# Designing an antibody Fv against a Dehalobacter protein

Our target is a putative Se/S carrier protein-like domain-containing protein from Dehalobacter.

Target sequence: MTSSENVALVFSSVHQTLEAEDLLNSGSWPFVLIPVPPSINQGCGLAIQIACSDQQGVEAYLEQYDILPLKAVRMD

Starting Fv, with the heavy and light chains each numbered sequentially: VH: QVQLQESGGDLVKPGGSLRLSCAASGFPISEKDMNWVRQAPGKGLEWLSSIQPGSGGTNYADSVKGRFTISRDNAKNSLYLQMNSLRAEDTAVYYCARELQRDNNYGTLLYWGQGTLVTVSS VL: QSALTQPPSASGSPGQSVTISCTGTSSDIGGYDYVSWYQQHPGKAPKLMIYEVSYRLSGVPDRFSGSKSGNTASLTVSGLQAEDEADYFCSSYAGDGRIVFGGGTKLTVL

A model of the two together, with the target as the first chain:
Amino acid sequence: MTSSENVALVFSSVHQTLEAEDLLNSGSWPFVLIPVPPSINQGCGLAIQIACSDQQGVEAYLEQYDILPLKAVRMD
Amino acid sequence: QVQLQESGGDLVKPGGSLRLSCAASGFPISEKDMNWVRQAPGKGLEWLSSIQPGSGGTNYADSVKGRFTISRDNAKNSLYLQMNSLRAEDTAVYYCARELQRDNNYGTLLYWGQGTLVTVSS
Amino acid sequence: QSALTQPPSASGSPGQSVTISCTGTSSDIGGYDYVSWYQQHPGKAPKLMIYEVSYRLSGVPDRFSGSKSGNTASLTVSGLQAEDEADYFCSSYAGDGRIVFGGGTKLTVL
Repeated sequence: MTSSENVALVFSSVHQTLEAEDLLNSGSWPFVLIPVPPSINQGCGLAIQIACSDQQGVEAYLEQYDILPLKAVRMD
Repeated sequence: QVQLQESGGDLVKPGGSLRLSCAASGFPISEKDMNWVRQAPGKGLEWLSSIQPGSGGTNYADSVKGRFTISRDNAKNSLYLQMNSLRAEDTAVYYCARELQRDNNYGTLLYWGQGTLVTVSS
Repeated sequence: QSALTQPPSASGSPGQSVTISCTGTSSDIGGYDYVSWYQQHPGKAPKLMIYEVSYRLSGVPDRFSGSKSGNTASLTVSGLQAEDEADYFCSSYAGDGRIVFGGGTKLTVL
């Protein structure tokens, strides 16, 4: 249920992931820090899980700060 | 929230001078690589100049080196292009653009202004 | 400065795929993985679509894809739609803070 409604944002480094976490907190966006899904062989081992309905807003918000995910992966 | 707004485009005669401005909002201009790009009417894009964050190191295309000067004013959060010895081929829409700023990326123009038209004609 | 070479035009019918090439040298496309693609509709500023050869900016449909081989980068637009009709420009980092652009390709949807 929750996995089909969630997406994981994967970043290139722990630093970018933690910057994204700080920015999302500042913007009051709901998220969860998770281990990168097992199916993903990219990134730094951490990912940010958000609701699919928030994906566009979160990505646009992070973009303003030059924080771009490598990929966004739907959670099964 | 990030916005770039160019101004100062005008009609000038060959040999004349013009100063373009780009007001930035939503970020400190001193922290990002900033660029000028132009587009002649009906033609493609041509990169002209960049200024680096912090120290302000500058780079220029060969077509404008020695005639154009990029600068910024951090207190006004604005970018400038001083254009001297203007020629008919300098007629174009001039854009300012903010580069994606991260360690492993170069030359990606993430935000653009609307452009300002410069016409060089007798 | 060298410009990157693009075909001046490309076309396809709705639902087809179109590939736009962008050829440079070892000093730009061949030497770096910093190729970008920009879309421009008439009267508008260019809009970043693809960066670092193949990464789509957020909000760009996945029918847009980028790749490169040697000194040539490619933009492929699959499932062509009417709104894809625009000018497309490639760019590459060329060292020393310099950027080079292609001459642009006008994509027509038939």

Every structure and every effect on binding you will see is a computational prediction, not a measurement.

## Trial 1: heavy Leu110Tyr

As long as heavy Leu110Tyr is included, the binder is predicted to fall far behind the baseline, our best design so far. In the starting Fv, this CDR-H3 leucine rests against Glu63 on a target helix. With tyrosine, no reliable binding pose emerges. Perhaps the ring is too bulky for the space.

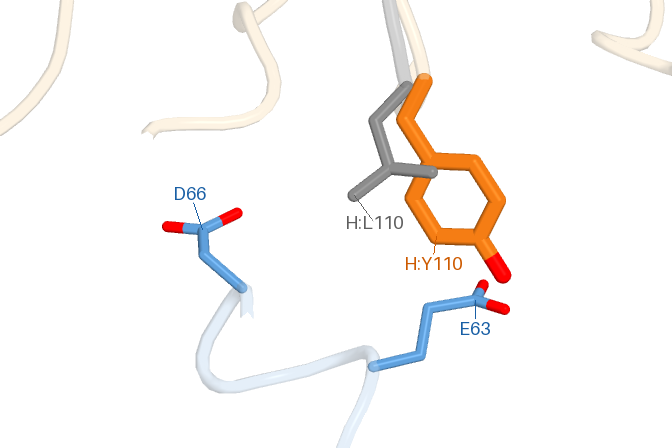
Heavy Leu110Tyr is overlaid on the earlier pose near target Glu63 and Asp66, with the old side chain gray, the new one orange and target residues blue. The close-ups each come from a single predicted structure, whose polar contacts are dashed; the discussion ignores those that don't recur across predictions.

## Trial 2: light Tyr55Leu

Variant light Tyr55Leu behaves as an improved binder in the prediction. The CDR-L2 tyrosine only grazes Leu70, on a target strand, whereas leucine settles against it. Two aliphatic side chains make a natural hydrophobic pair, which may explain the gain. We carry this mutation into the baseline.

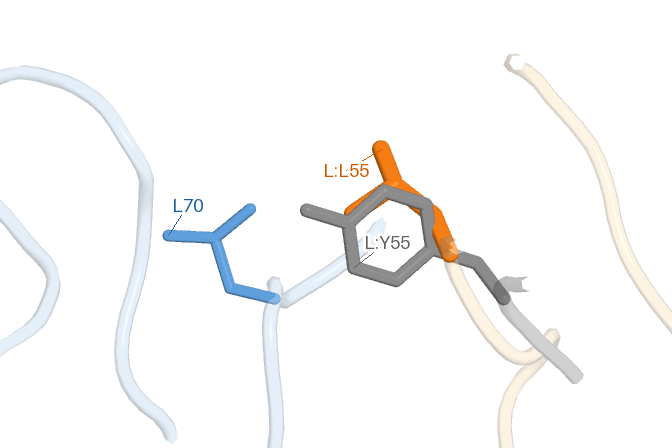
Light Tyr55Leu is shown with target Leu70.

## Trial 3: heavy Tyr111Phe / light Tyr51Phe

Introduced together, heavy Tyr111Phe / light Tyr51Phe are predicted to be neutral for binding. Each removes a hydroxyl. Heavy 111, in CDR-H3, gives up hydrogen bonds to target Glu63 and the Gln64 backbone, but its ring lies against both residues. Light 51, in the framework, stays against target Leu68. The rings seem to matter more than the hydroxyls. We keep the baseline.

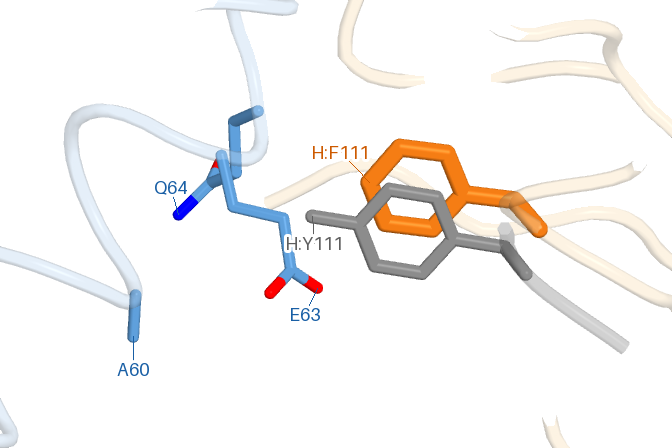
Heavy Tyr111Phe is shown with target Ala60, Glu63 and Gln64.

## Trial 4: heavy Gln52Glu / Leu110Lys

With heavy Gln52Glu / Leu110Lys included, we expect much weaker binding than the baseline's. Heavy Gln52, in CDR-H2, has no stable target contact, while heavy Leu110 leans on target Glu63. You might imagine lysine pairing with that glutamate, yet the variant has no dependable pose. Losing the leucine is the likelier cause, though we cannot separate the two mutations.

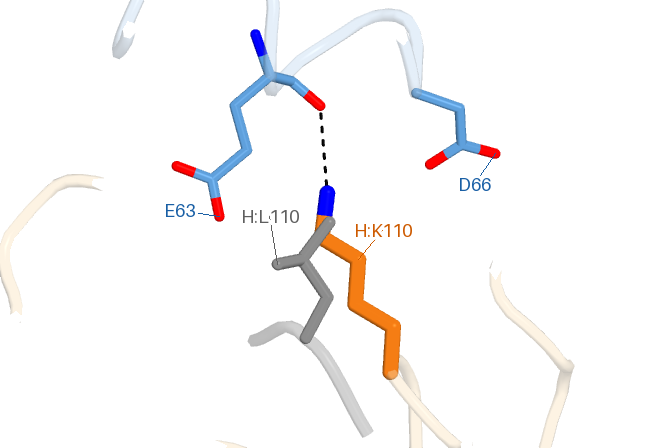
Heavy Leu110Lys is shown with target Glu63 and Asp66.

## Trial 5: heavy Gln52Arg / light Leu57Arg

Variant heavy Gln52Arg / light Leu57Arg is modelled as a stronger binder. Light 57, in CDR-L2, trades hydrophobic contact with target Leu68 for packing and a salt bridge with target Glu63. Heavy 52 still makes no lasting contact, so the bridge is the plausible source of the gain.

Notice what is lost elsewhere: heavy Val2's backbone hydrogen bond to target Gln64, heavy Leu100's packing against target Leu68, and light Leu55's against target Leu70. Even so, both arginines join the baseline.

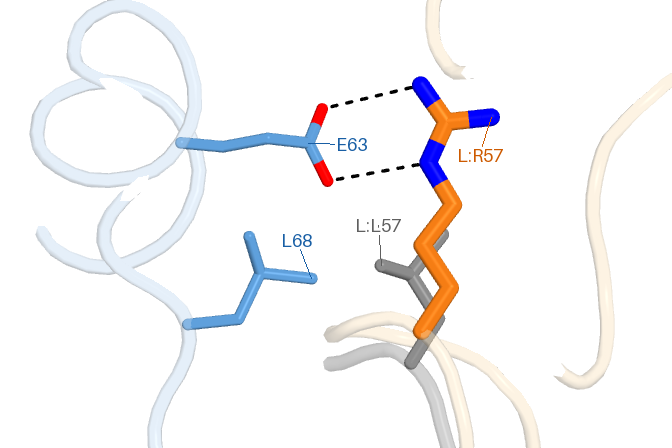
Light Leu57Arg is shown with target Glu63 and Leu68.

## Trial 6: heavy Leu100Ile / Arg102Lys / Leu110Gly

Introduced into CDR-H3, heavy Leu100Ile / Arg102Lys / Leu110Gly are a major predicted setback. In the baseline, heavy Leu100 sits against target Asp66, heavy Arg102 brushes target Gln16, Asp66 and Leu68, and heavy Leu110 meets target Glu63. The variant cannot be placed with confidence. The first two swaps are conservative, while glycine removes a side chain and loosens the backbone, making it our main suspect.

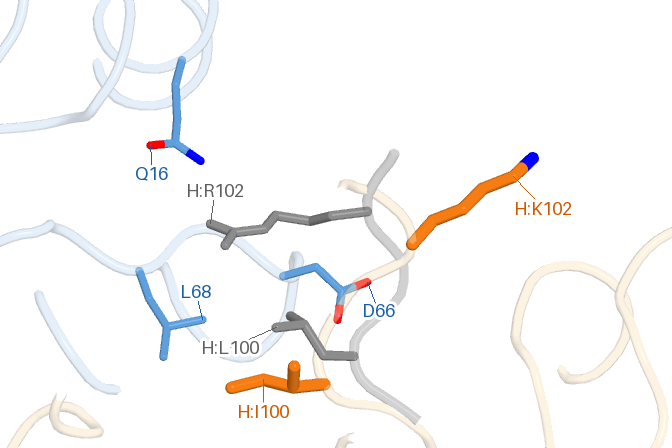
Heavy Arg102Lys and Leu100Ile are overlaid on the earlier pose near target Gln16, Asp66 and Leu68.

## Trial 7: light Leu55Phe / Arg57Leu / Gly97Tyr

As long as light Leu55Phe / Arg57Leu / Gly97Tyr are present, the binder should badly underperform the baseline, according to the prediction. We remove the arginine that bridges to target Glu63, enlarge a residue skimming target Leu70, and put a ring on a CDR-L3 glycine with no regular target contact. No trustworthy pose results. Losing the bridge probably hurts, but any of the three could contribute.

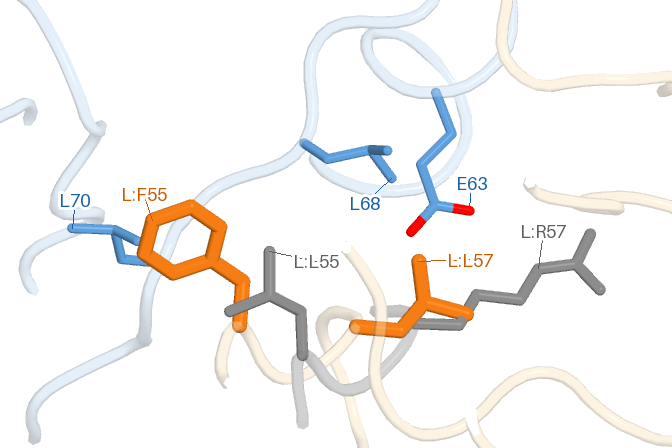
Light Arg57Leu and Leu55Phe are shown with target Glu63, Leu68 and Leu70.

## Trial 8: heavy Gly57Asp / Asn105Ser / Tyr111Phe

Variant heavy Gly57Asp / Asn105Ser / Tyr111Phe comes out as a better predicted binder. Heavy 57, in CDR-H2, and heavy 105, in CDR-H3, hold no steady target contact before or after. Heavy 111 again loses its hydrogen bonds while keeping its ring against target Glu63 and Gln64. The contacts do not explain this gain, and no single mutation earns the credit. All three enter the baseline.

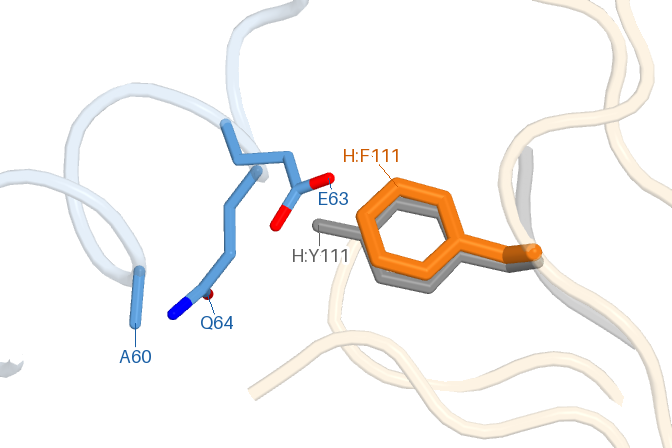
Heavy Tyr111Phe is shown with target Ala60, Glu63 and Gln64.

## Trial 9: heavy Lys32Asp

Introduced alone, heavy Lys32Asp is a severe setback for predicted binding. This CDR-H1 lysine forms a salt bridge with Asp66 in a target loop. Aspartate puts a negative charge beside that carboxylate, so attraction presumably becomes repulsion. Heavy Arg98 also loses its hydrogen bond to the target Gln64 backbone, and new packing between heavy Gln101 and target Asp66 does not compensate.

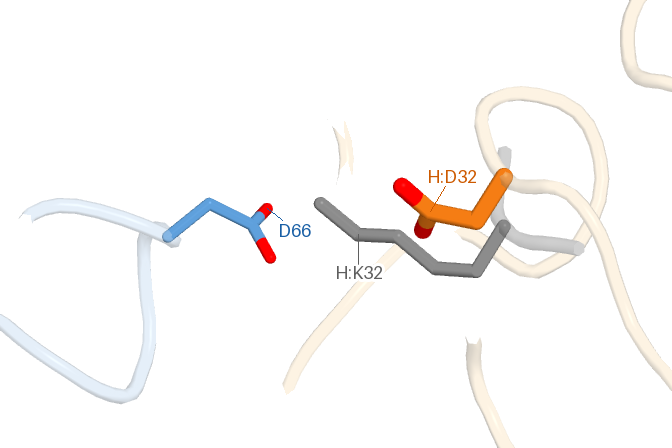
Heavy Lys32Asp is shown with target Asp66.

## Trial 10: light Arg57Leu

With light Arg57Leu included, the binder is expected to underperform the baseline. The salt bridge to target Glu63 disappears, while light Leu57 and heavy Leu100 both regain contact with target Leu68. Here we have the position in isolation, and the charge pair appears to be worth more than the recovered hydrophobic packing. The arginine stays.

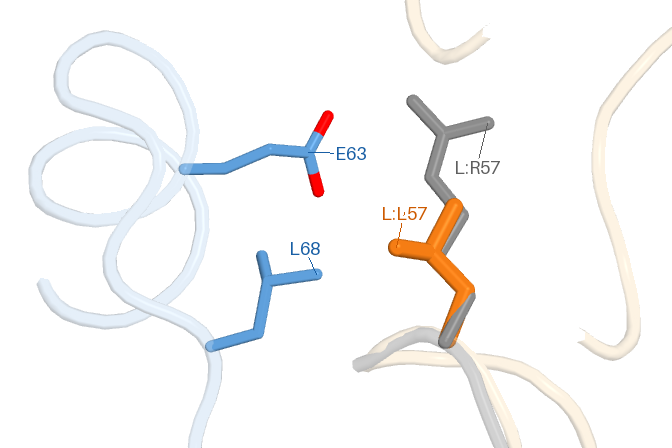
Light Arg57Leu is shown with target Glu63 and Leu68.

## Trial 11: heavy Leu110Ile / light Arg57Ile / Ser58Arg

Variant heavy Leu110Ile / light Arg57Ile / Ser58Arg is modelled as a badly compromised binder. In this baseline, heavy Leu110 reaches both target Glu63 and Leu68. Isoleucine keeps only Glu63, although heavy Leu100 picks up Leu68.

Light Ile57 hardly reaches either residue and loses the salt bridge. Next door in CDR-L2, light Arg58 takes over the bridge to target Glu63, keeps serine's contact with target Glu59 and adds Ala60. Relocating the charge apparently cannot rescue this combination.

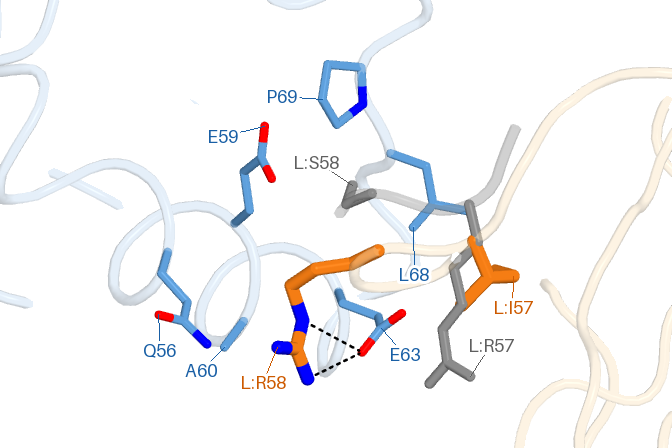
Light Ser58Arg and Arg57Ile are shown with target Gln56, Glu59, Ala60, Glu63, Leu68 and Pro69.

## Trial 12: heavy Lys32His

Introduced into this binder, heavy Lys32His leaves predicted binding about the same. A hydrogen bond to target Asp66 replaces the salt bridge. Set that beside the aspartate result, and we can infer that a hydrogen bond donor is enough here, even without a full positive charge. The baseline keeps lysine.

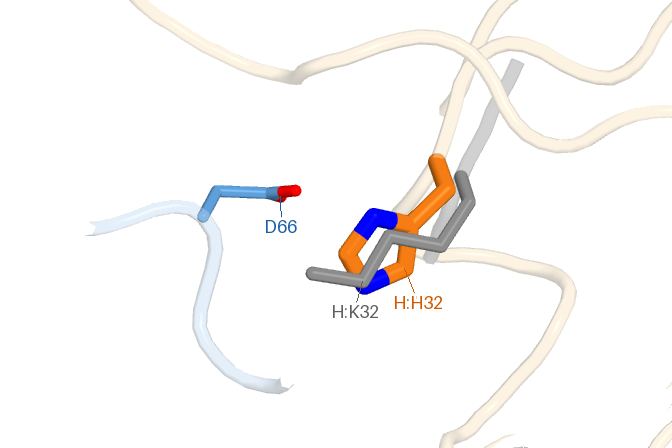
Heavy Lys32His is shown with target Asp66.

## Trial 13: heavy Leu110Asn

As long as heavy Leu110Asn is included, predicted binding falls far below the baseline. Asparagine is close to leucine in size and forms hydrogen bonds with target Glu63 and Asp66, but it gives up the packing against Glu63 and Leu68. Despite its acidic neighbors, this spot seems to need a nonpolar side chain of the right shape.

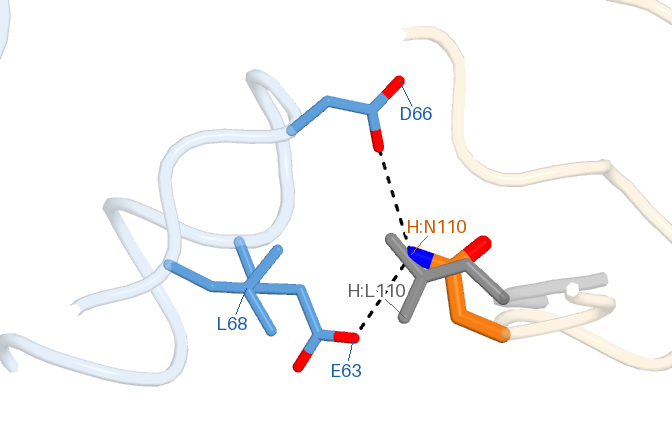
Heavy Leu110Asn is shown with target Glu63, Asp66 and Leu68.

## Trial 14: heavy Arg98Gln

Variant heavy Arg98Gln behaves as a much poorer binder in the prediction. At the base of CDR-H3, arginine ties the target's helix and loop to the antibody, with a hydrogen bond to the Gln64 backbone and a salt bridge to Asp66. Glutamine manages only a hydrogen bond to Asp66. This position likely depends on arginine's reach and charge.

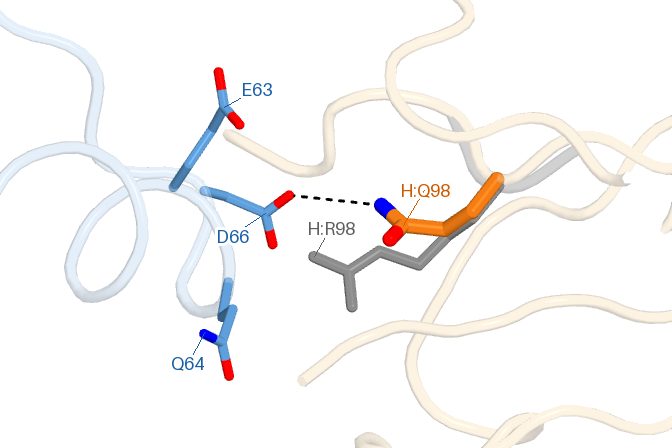
Heavy Arg98Gln is shown with target Glu63, Gln64 and Asp66.

## Trial 15: heavy Arg102Thr / light Leu55Trp

Introduced as a pair, heavy Arg102Thr / light Leu55Trp are a setback for computed binding. Heavy 102 goes from brushing target Gln16, Asp66 and Leu68 to brushing only Asp66. Tryptophan at light 55 lies against target Gln42 and Leu70, where leucine only skims Leu70. Extra contact is no guarantee: the ring may fit awkwardly, or we may miss the positive charge near target Asp66.

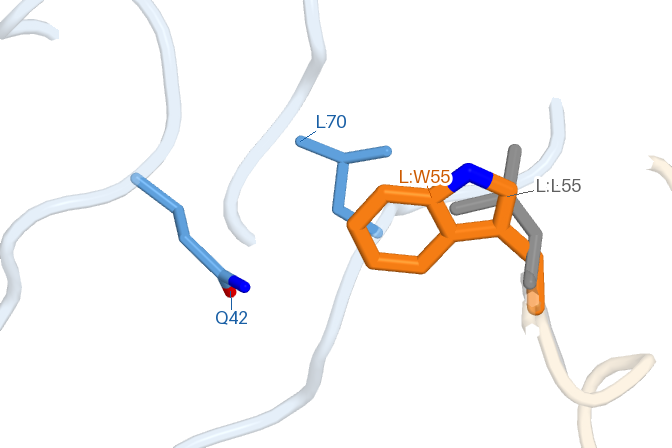
Light Leu55Trp is shown with target Gln42 and Leu70.

## Trial 16: heavy Leu110Tyr / Phe111His / light Arg56Leu

With heavy Leu110Tyr / Phe111His / light Arg56Leu included, the binder is predicted to trail the baseline by a wide margin. The two heavy residues normally cover target Glu63, Gln64 and Leu68, while light Arg56, in CDR-L2, has no persistent contact. The variant finds no convincing pose. Heavy Leu110Tyr does that alone in trial 1, so we learn little about its companions.

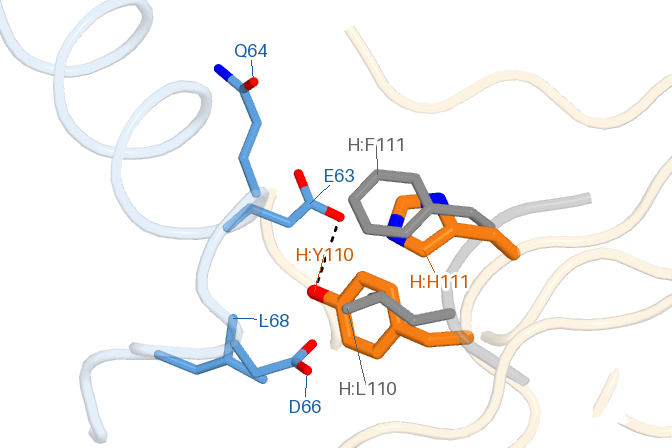
Heavy Leu110Tyr and Phe111His are shown with target Glu63, Gln64, Asp66 and Leu68.

## Trial 17: light Tyr51Leu / Ser58Lys

Variant light Tyr51Leu / Ser58Lys is modelled as a weaker binder. Light Leu51 still meets target Leu68. Lysine at light 58 extends serine's contact with target Glu59 to Ala60 and Glu63, forming a salt bridge with the latter. The contacts alone do not account for the loss. Possibly the ring at light 51 matters, or another cation adds little where light Arg57 already serves target Glu63.

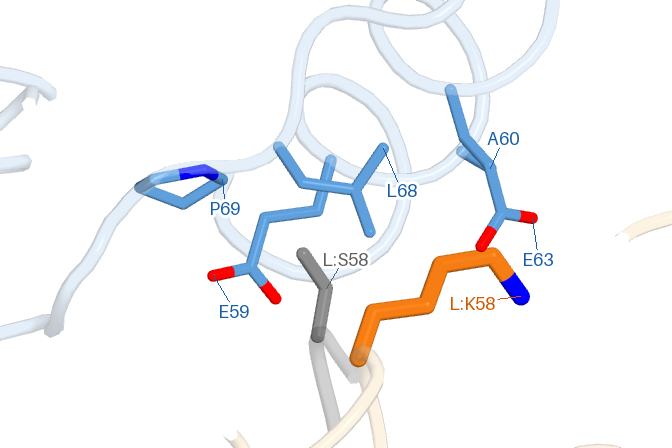
Light Ser58Lys is shown with target Glu59, Ala60, Glu63, Leu68 and Pro69.

## Trial 18: heavy Glu99Asp / Arg102Lys / light Ser58Glu

Introduced together, heavy Glu99Asp / Arg102Lys / light Ser58Glu are a large setback for predicted binding. The heavy swaps preserve charge at CDR-H3 positions that only graze target Asp66 and, for 102, Gln16 and Leu68. The light swap puts an acid where serine touches target Glu59. Repulsion is a reasonable guess, but without a reliable pose we cannot assign the cause.

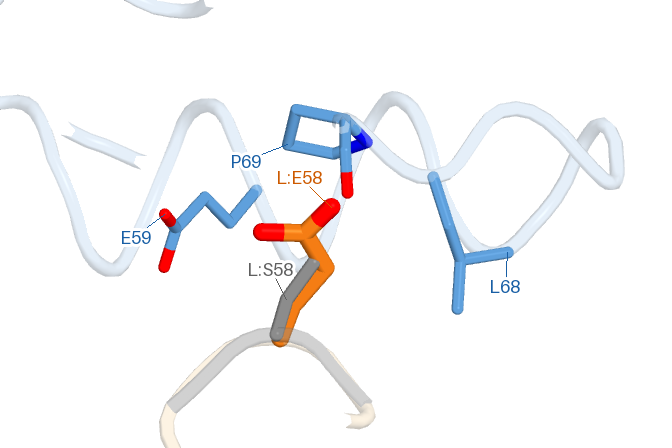
Light Ser58Glu is overlaid on the earlier pose near target Glu59, Leu68 and Pro69.

## What the target asks of a binder

Our best design is the baseline from trial 8, carrying heavy Gln52Arg / Gly57Asp / Asn105Ser / Tyr111Phe and light Tyr55Leu / Leu57Arg. It is predicted to bind far better than the starting Fv, with a moderately confident interface.

Final sequence: VH: QVQLQESGGDLVKPGGSLRLSCAASGFPISEKDMNWVRQAPGKGLEWLSSIRPGSGDTNYADSVKGRFTISRDNAKNSLYLQMNSLRAEDTAVYYCARELQRDNSYGTLLFWGQGTLVTVSS VL: QSALTQPPSASGSPGQSVTISCTGTSSDIGGYDYVSWYQQHPGKAPKLMIYEVSLRRSGVPDRFSGSKSGNTASLTVSGLQAEDEADYFCSSYAGDGRIVFGGGTKLTVL

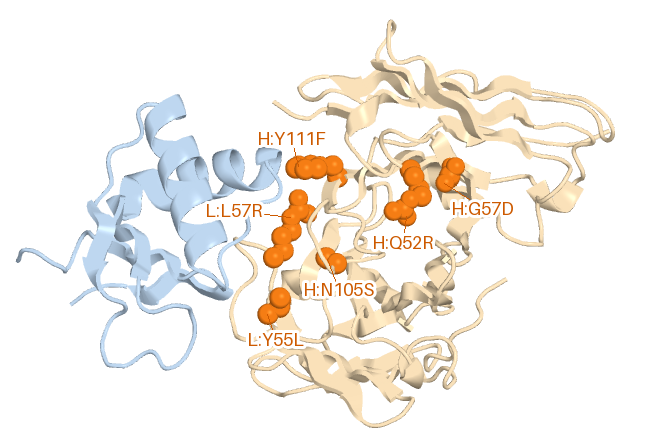
The final complex has the target in pale blue, the binder in pale orange, and side chains that differ from the start as orange spheres.

The predictions favor meeting this target's acidic helix and loop with well-placed positive charges. Target Asp66 is best served by arginine at heavy 98, which also holds the Gln64 backbone, and by lysine or histidine at heavy 32. Target Glu63 favors arginine at light 57.

They also favor nonpolar packing around those charges. Keep leucine at heavy 110, against target Glu63 and Leu68, since every variant replacing it has much weaker predicted binding. An aromatic ring suits heavy 111, against target Glu63 and Gln64, and light 51, against target Leu68. Leucine is preferred to tyrosine at light 55, though its contact with target Leu70 fades in later baselines.

Finally, the predictions argue against an acid at heavy 32 and against trading the leucine at heavy 110 for hydrogen bonds. More tentatively, they favor leaving a small serine at light 58, beside target Glu59, where charged replacements appear only in combinations that do worse.